# A nanobody against a DUF493 domain-containing protein

The nanobody covers a surface formed mostly by strands, with a little adjoining loop, on a DUF493 domain-containing protein from a Lentisphaerota bacterium. All structures and outcomes described here are predictions from a structural model, plausible but untested by experiment.

Target sequence: MQPFAIDEAEVYPATHHFRIIITAGSASRGAIEALLADFTVASPLQAGHASAGGRYQSLQVAVHLPCRADHLRLDQALRAIKGVRILL

Starting nanobody: QVQLVEYGGGSVQAGGYLRLSCVASGSLSRFLIMGWYRQAPGKERELVASIFINGNTDYADSVKGRFTISRDNAKNTVYLQMNSLKPEDTAVYYCAAELIDGFGPEYWGQGTQVTVSS

Predicted structure:
């Protein structure tokens, strides 16, 4: 096994806070919730401020990630959801 | 803390063009979303075009194919190129932005008048 530049045990497990900007009223929220069912959610998906004249909705969620592989899997899957305009 | 100033408004004949500029008081990397909105007298403000920090753009159906939003990070400026202008495009155009934090208020410019005469 090739060693990592950073010891994964020192970074993971970790709780990561995702901020997700979606098109308001889109099916994206439901898709995000369905995806999150496969993960350990530390703080539930919550709506934040609507922005840009109400066309976009900010969502927040905290997810417990046991390892880098799970982090990358979640990040990639979130970015692939239609209606997700940006993931932070 | 955030200042946005619009430039480039004016009067043109139908079929003409204008380019609006929105100059921010600092780096555009602070903004998650920037956009152009317009409000005609007696009408609600409507989104015209948005540009996200990742480069994604959105347009109102009424302007698709005629308007283009872009940015120049070196000049802290967002542009709206408006081609094939119609009298129904007459409005006050506002630049707006939301910080990357995503939970603060939207910041707005003072607006610039665009008038398209037939």
């Amino acid at each position: 096994m090739q060693p990592f530049a950073i010891d994964e045990a020192e970074v993971y497990p970790a709780t990561h806070h995702f901020r997700i900007i979606i098109t308001a009223g889109s099916a994206s929220r439901g898709a995000i919730e369905a995806l999150l069912a496969d993960f350990t959610v530390a703080s539930p998906l919550q709506a934040g401020h609507a922005s840009a004249g109400g066309r976009y909705q900010s969502l927040q969620v905290a997810v417990h990630l046991p390892c880098r592989a799970d982090h990358l899997r979640l990040d990639q899957a979130l970015r692939a959801i239609k209606g997700v305009r940006i993931l932070l | 803390q955030v200042q946005l100033v619009e430039y480039g408004g004016g009067s043109v004949q139908a079929g003409g063009y204008l380019r609006l500029s929105c100059v921010a008081s600092g780096s555009l990397s602070r903004f998650l979303i920037m956009g152009w909105y317009r409000q005609a007298p007696g009408k609600e403000r409507e989104l015209v075009a948005s540009i996200f920090i990742n480069g994604n753009t959105d347009y109102a159906d009424s302007v698709k194919g005629r308007f283009t939003i872009s940015r120049d990070n070196a000049k802290n400026t967002v542009y709206l190129q408006m081609n094939s202008l119609k009298p129904e495009d007459t409005a006050v155009y506002y630049c707006a932005a939301e910080l990357i934090d995503g939970f603060g208020p939207e910041y707005w410019g003072q607006g610039t008048q665009v008038t398209v005469s037939s």

On the target, this surface includes hydrophobic I21, I86 and L88, aromatic Y56, polar H49 and S51, and positively charged R19, R55 and R85. Each step makes substitutions in the working design, the best nanobody so far, and is compared with it. Positions are numbered sequentially along each chain, without an antibody numbering scheme.

## 1. Positions 32 and 103

Problem: What follows from changing L to T at position 32 in CDR1 and F to R at position 103 in CDR3?

Solution: Predicted binding is improved, and this becomes the working design. L32 packed against target I21, I86 and L88, which the smaller threonine only grazes. F103 lay against target R19 and Q60, whereas arginine puts a like charge near R19. Both changes look unfavorable, so the contacts do not explain the gain.

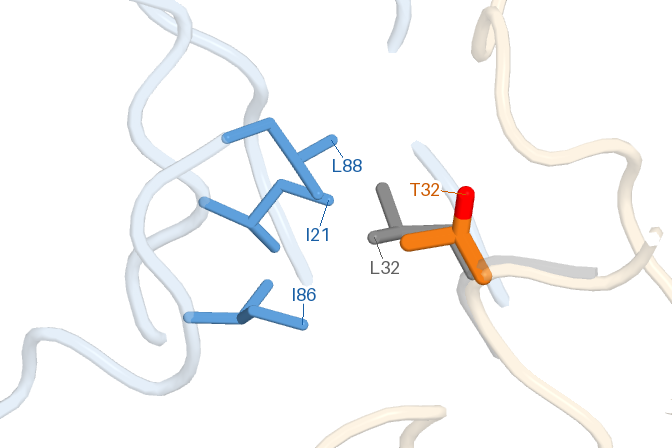
L to T at position 32 beside target I21, I86 and L88, with the old side chain gray, the new one orange and target residues blue. Only one of the repeated predictions is pictured each time, with dashes for its possible hydrogen bonds; a bond that most other predictions lack is treated as absent in the text.

## 2. Positions 33 and 50

Problem: How does the design fare with I to V at position 33 in CDR1 and S to A at position 50 in CDR2?

Solution: Predicted affinity falls sharply, and the model cannot place the nanobody reliably. I33 lightly touched target S51 and Y56, while S50 rested against Y56 and hydrogen-bonded to it. Valine is shorter and alanine has no hydroxyl, so either could loosen the hold on that tyrosine.

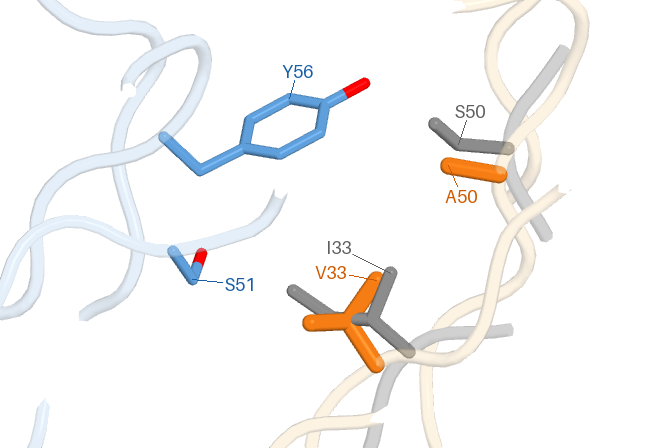
S to A at position 50 and I to V at position 33, with target S51 and Y56.

## 3. Positions 59, 101 and 106

Problem: What is the effect of Y to R at position 59 in CDR2, with D to E at position 101 and E to D at position 106 in CDR3?

Solution: The predicted effect is negative. Position 101 loses its backbone hydrogen bond to target R19, and the shorter D106 gives up one to the backbone of target A52. R59 gains a backbone hydrogen bond to target R55, which Y59 only brushed, and binder D58 forms a salt bridge with R55. The losses may outweigh these and other gains.

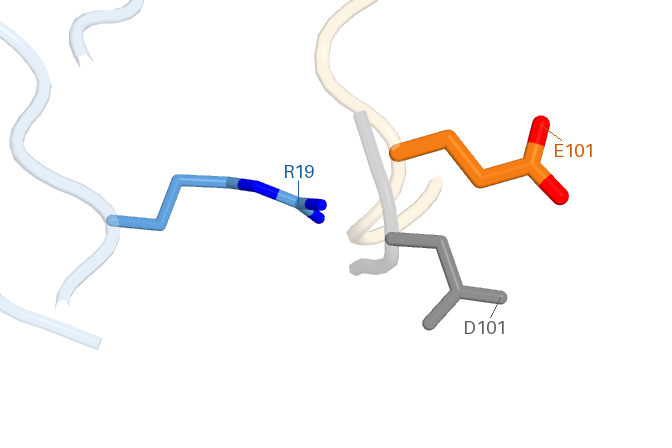
D to E at position 101, with target R19.

## 4. Positions 101 and 103

Problem: What happens in CDR3 with D to E at position 101 and R to L at position 103?

Solution: Predicted binding is reduced. Leucine removes the like charge near target R19 but makes only faint contact with H49. The backbone hydrogen bond from position 101 to R19 disappears again, as does the bond from binder E98 to target S51. Relieving the repulsion apparently does not make up for this.

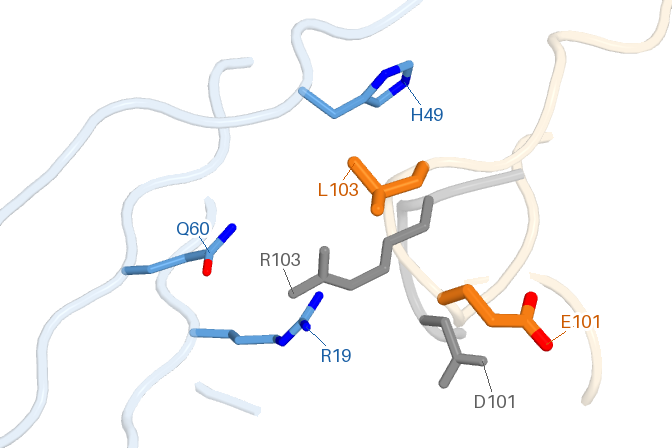
R to L at position 103 and D to E at position 101, with target R19, H49 and Q60.

## 5. Positions 56 and 98

Problem: What comes of N to D at position 56 in CDR2 and E to Q at position 98 in CDR3?

Solution: The pair is predicted to be strongly deleterious, leaving no dependable docking arrangement. Binder N56 hydrogen-bonded to the backbone of target R85, and E98 to target H49 and S51. Aspartate cannot donate a hydrogen bond as asparagine does, and glutamine is a weaker acceptor than glutamate, so both sites may suffer.

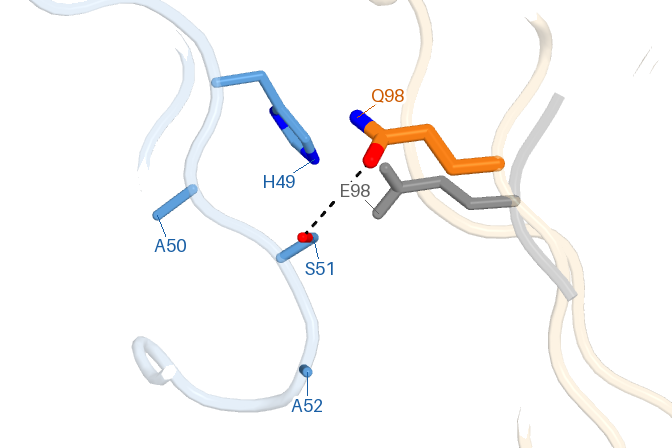
E to Q at position 98, with target H49, A50, S51 and A52.

## 6. Positions 33 and 59

Problem: What if I to V at position 33 is paired with Y to H at position 59?

Solution: This variant is far inferior by the score, and its placement is uncertain. The old contacts were light: I33 with target S51 and Y56, and Y59 with target R55. They hardly explain so large a drop, although valine at 33 is shared with step 2, which makes it a suspect.

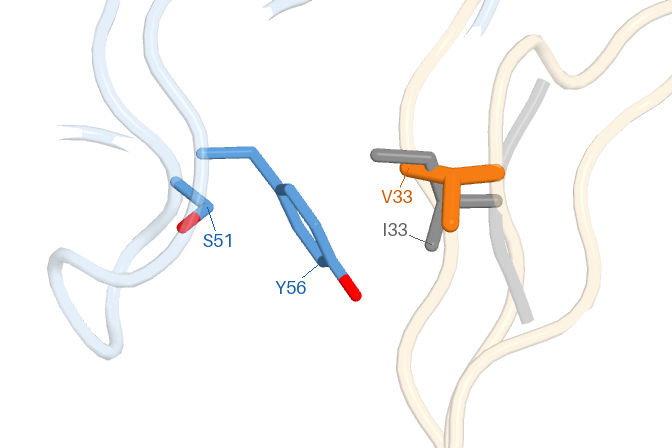
I to V at position 33, with target S51 and Y56.

## 7. Positions 54, 98 and 103

Problem: What results from N to W at position 54 in CDR2, E to L at position 98 and R to Y at position 103?

Solution: Predicted affinity falls steeply, with no trustworthy complex. N54 hydrogen-bonded to the backbone of target R85 and lay against I86, where tryptophan may be too bulky. Leucine cannot reproduce the bonds from E98 to target H49 and S51. Any benefit from removing the positive charge near target R19 is hidden.

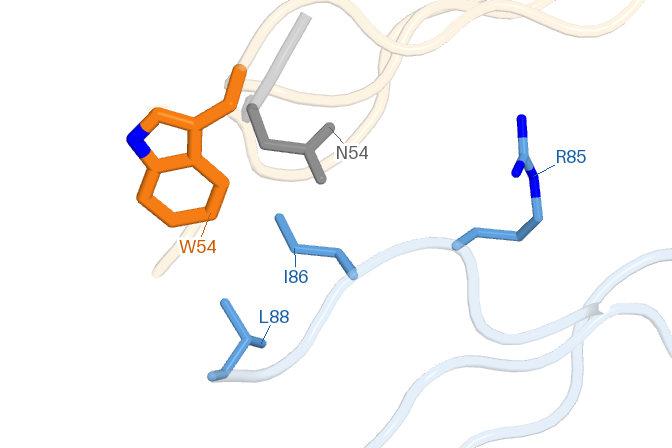
N to W at position 54, laid onto the earlier design's pose, with target R85, I86 and L88.

## 8. Positions 33, 53 and 106

Problem: How does the design respond to I to L at position 33, I to L at position 53 in CDR2 and E to Q at position 106?

Solution: The predicted effect is positive, and all three substitutions enter the working design. L33 packs against target Y56, which isoleucine only skimmed. L53 eases away from target I86 as binder F52 gains contact with it. Hydrogen bonds from position 106 to the target A52 backbone and from E98 to target S51 are lost. Better hydrophobic fit may compensate, though no single substitution can be credited.

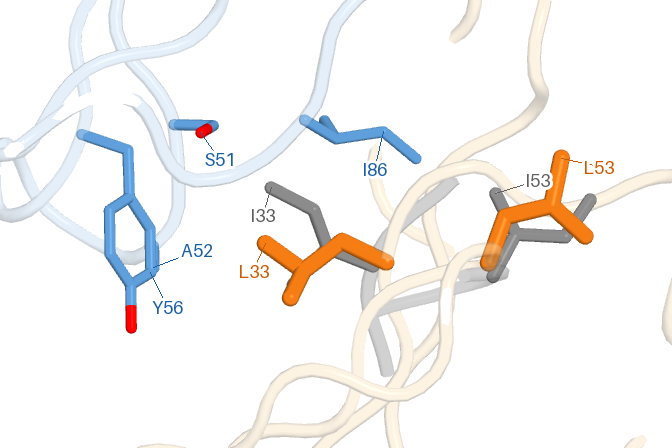
I to L at positions 33 and 53, with target S51, A52, Y56 and I86.

## 9. Positions 56, 98 and 101

Problem: What follows from N to D at position 56, E to K at position 98 and D to Q at position 101?

Solution: Predicted binding is greatly reduced, and the model settles on no reliable pose. N56 bonded to the target R85 backbone, E98 bonded to the A52 backbone beside S51, and D101 grazed R19. Besides altering those bonding groups, the substitutions make CDR3 more positive, which may suit this arginine-rich surface poorly.

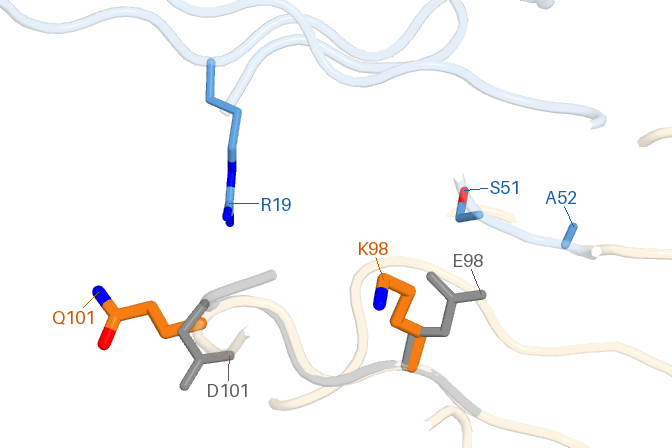
E to K at position 98 and D to Q at position 101, laid onto the earlier design's pose, with target R19, S51 and A52.

## 10. Positions 32, 99 and 101

Problem: What is the effect of T to L at position 32, L to P at position 99 in CDR3 and D to E at position 101?

Solution: The combination is predicted to be neutral, and the working design stays as it is. Leucine restores packing on target I21, I86 and L88, and binder E98 regains its bond to target S51. Position 99 has no lasting target contact either way, and position 101 still just brushes R19. Fuller packing at 32 brings no net gain in this company.

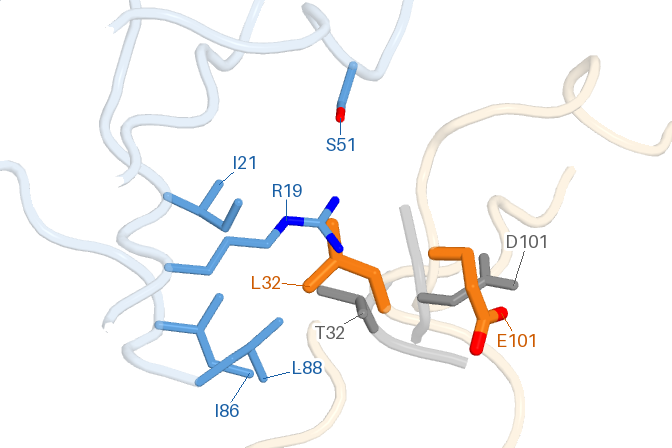
T to L at position 32 and D to E at position 101, with target R19, I21, S51, I86 and L88.

## 11. Positions 33, 52 and 53

Problem: What happens with L to I at position 33 and, in CDR2, F to S at position 52 and L to P at position 53?

Solution: The predicted effect is strongly negative, and no convincing complex emerges. F52 spanned target Y56, R85 and I86, which serine is too small to do. Isoleucine at 33 previously made less contact with Y56 than leucine does. L53 hardly touched I86, but proline could distort the loop.

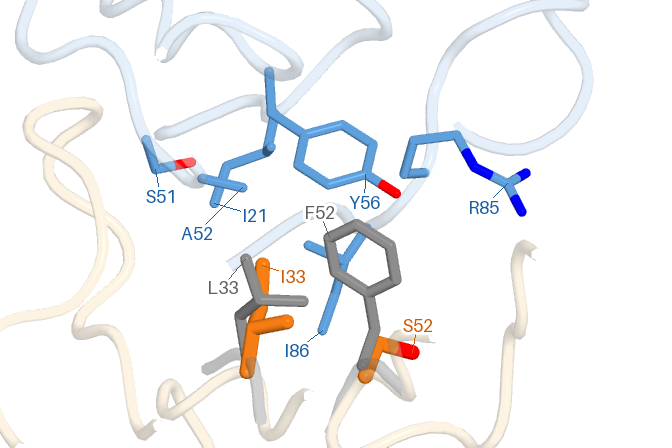
F to S at position 52 and L to I at position 33, laid onto the earlier design's pose, with target residues including Y56, R85 and I86.

## 12. Positions 103 and 105

Problem: What comes of R to T at position 103 and P to E at position 105, both in CDR3?

Solution: Predicted affinity rises, and both substitutions are carried forward. R103 had come to rest against target H49, which threonine touches only lightly, and neither residue at 105 has a persistent target contact. Nearby, the backbone of binder G102 now hydrogen-bonds to H49 and E98 bonds to target S51, while D58 packs on target Y56. The loop may settle better, and its more negative charge may suit the target.

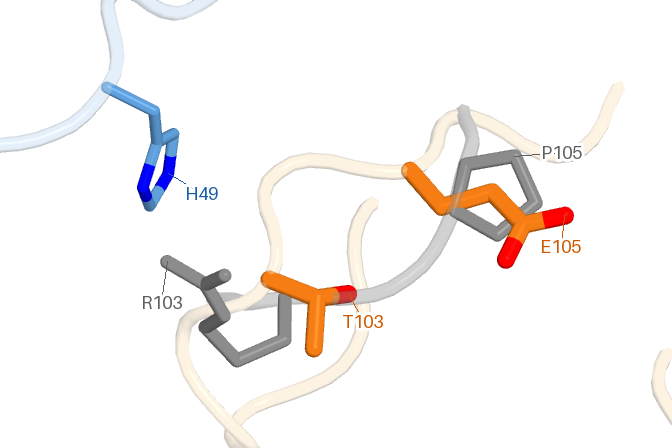
R to T at position 103 and P to E at position 105, with target H49.

## 13. Positions 53 and 56

Problem: How does CDR2 respond to L to Y at position 53 and N to V at position 56?

Solution: By the score, the variant is far inferior. Tyrosine packs on target I86 and L88, where leucine only grazed I86. Valine, however, loses the hydrogen bond from N56 to the target R85 backbone and most of the packing on R85. Extra hydrophobic contact seems a poor exchange for that polar anchor.

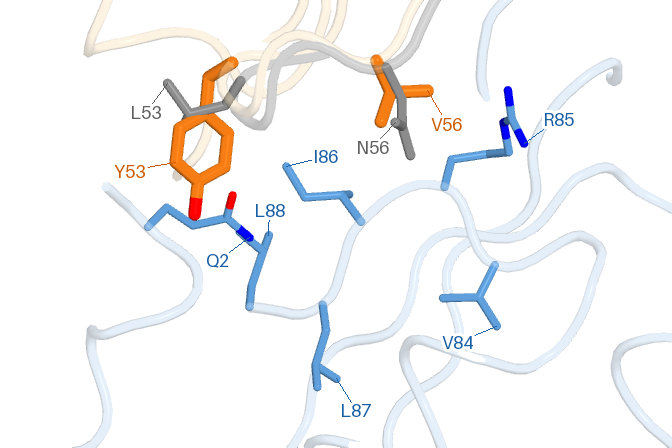
L to Y at position 53 and N to V at position 56, with target residues including R85, I86 and L88.

## 14. Positions 58 and 98

Problem: What results from D to E at position 58 in CDR2 and E to I at position 98?

Solution: Predicted binding is severely reduced, with no credible placement. D58 formed a salt bridge with target R85 while packing on and hydrogen-bonding to Y56. Glutamate keeps the charge, but its extra length may upset that geometry. Isoleucine cannot replace the hydrogen bond from E98 to target S51.

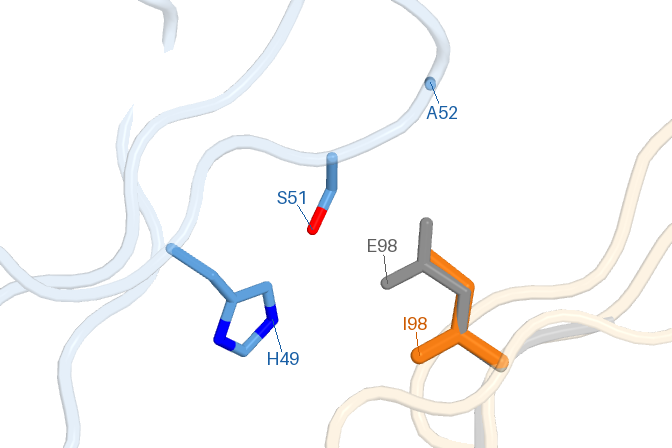
E to I at position 98, laid onto the earlier design's pose, with target H49, S51 and A52.

## 15. Positions 53 and 104

Problem: What if L to D at position 53 accompanies G to Y at position 104 in CDR3?

Solution: These substitutions are predicted to be highly deleterious, and the pose becomes unreliable. L53 only brushed target I86, and G104 only brushed H49, so lost contacts explain little. A charge beside hydrophobic I86 may be costly, or the loop may need the small size and flexibility of glycine.

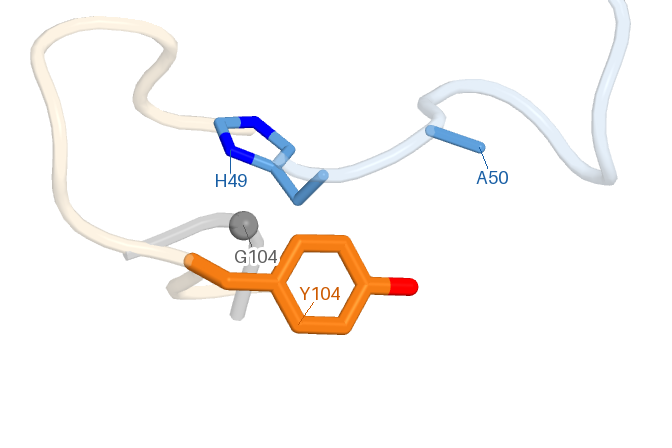
G to Y at position 104, laid onto the earlier design's pose, with target H49 and A50.

## 16. Positions 52 and 56

Problem: What follows from F to L at position 52 and N to Q at position 56?

Solution: Predicted affinity falls a long way. Leucine still contacts target Y56, R85 and I86, and glutamine still bonds to the R85 backbone, though without packing on that residue. However, binder S50 loses its hydrogen bond and packing with Y56, and binder T57 loses its backbone bond to R85. Even conservative substitutions seem to shift CDR2, and a new salt bridge from D58 to target R55 does not rescue it.

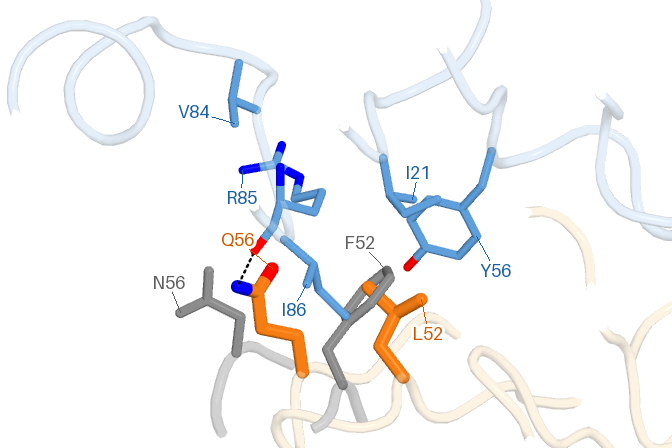
F to L at position 52 and N to Q at position 56, with target I21, Y56, V84, R85 and I86.

## 17. Positions 33 and 101

Problem: What is the effect of L to A at position 33 and D to L at position 101?

Solution: The predicted effect is very negative, and the model finds no secure pose. Alanine is probably too short to pack on target Y56 as L33 did. D101 made little contact with target R19, but replacing it removes a negative charge near that arginine.

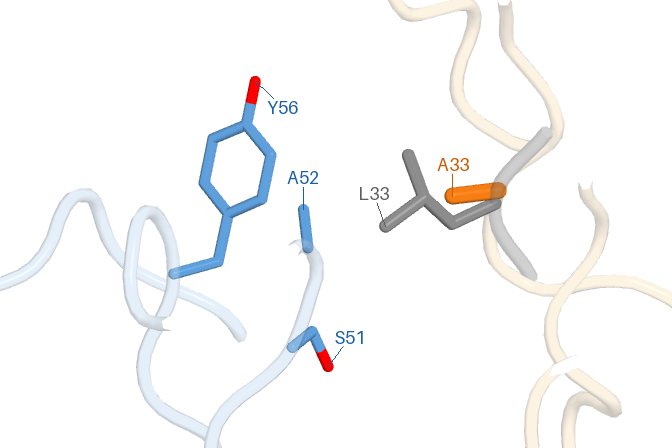
L to A at position 33, laid onto the earlier design's pose, with target S51, A52 and Y56.

## The final design

The best design is the one from step 12, which is far superior to the start by the score and has a confidently modelled interface. It carries T32, L33, L53, T103, E105 and Q106 from steps 1, 8 and 12.

Final nanobody: QVQLVEYGGGSVQAGGYLRLSCVASGSLSRFTLMGWYRQAPGKERELVASIFLNGNTDYADSVKGRFTISRDNAKNTVYLQMNSLKPEDTAVYYCAAELIDGTGEQYWGQGTQVTVSS

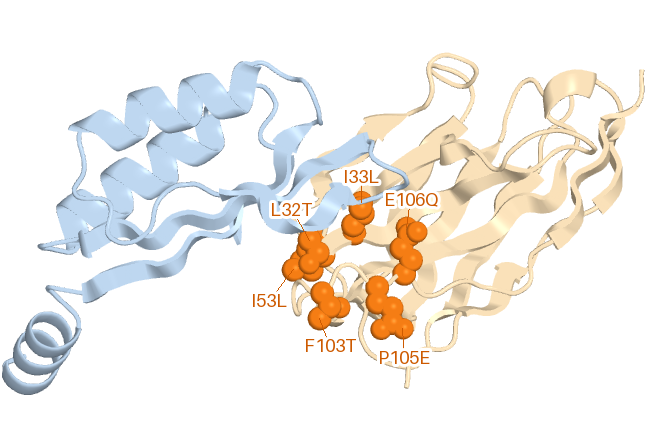
The final complex, with the target pale blue, the binder pale orange and side chains that differ from the start as orange spheres.

## What this target wants

Because substitutions always came in groups, preferences at individual positions are inferences. The predictions favor a close fit around target Y56, R85 and I86, supplied mainly by CDR2. They favor an aromatic ring at binder position 52 spanning those residues, a small hydroxyl at 50 for Y56, and asparagines at 54 and 56 for the R85 backbone. A short acid at 58 links Y56 and R85, and leucine at 33 adds packing on Y56.

In CDR3, the predictions favor glutamate at 98 bonding to target S51, with the backbones of I100 and G102 bonding to target R19 and H49. Positions 32, 103 and 106 appear more tolerant, since each gave up contacts in an improved design.

The predictions argue against shrinking positions 33 and 52 or replacing N56 and E98, as every variant that did so fared far worse. They also suggest caution with bulky residues at 54 and 104, and with proline or aspartate at 53. Added contacts are not favored when they come with a weaker hold on target Y56 and R85.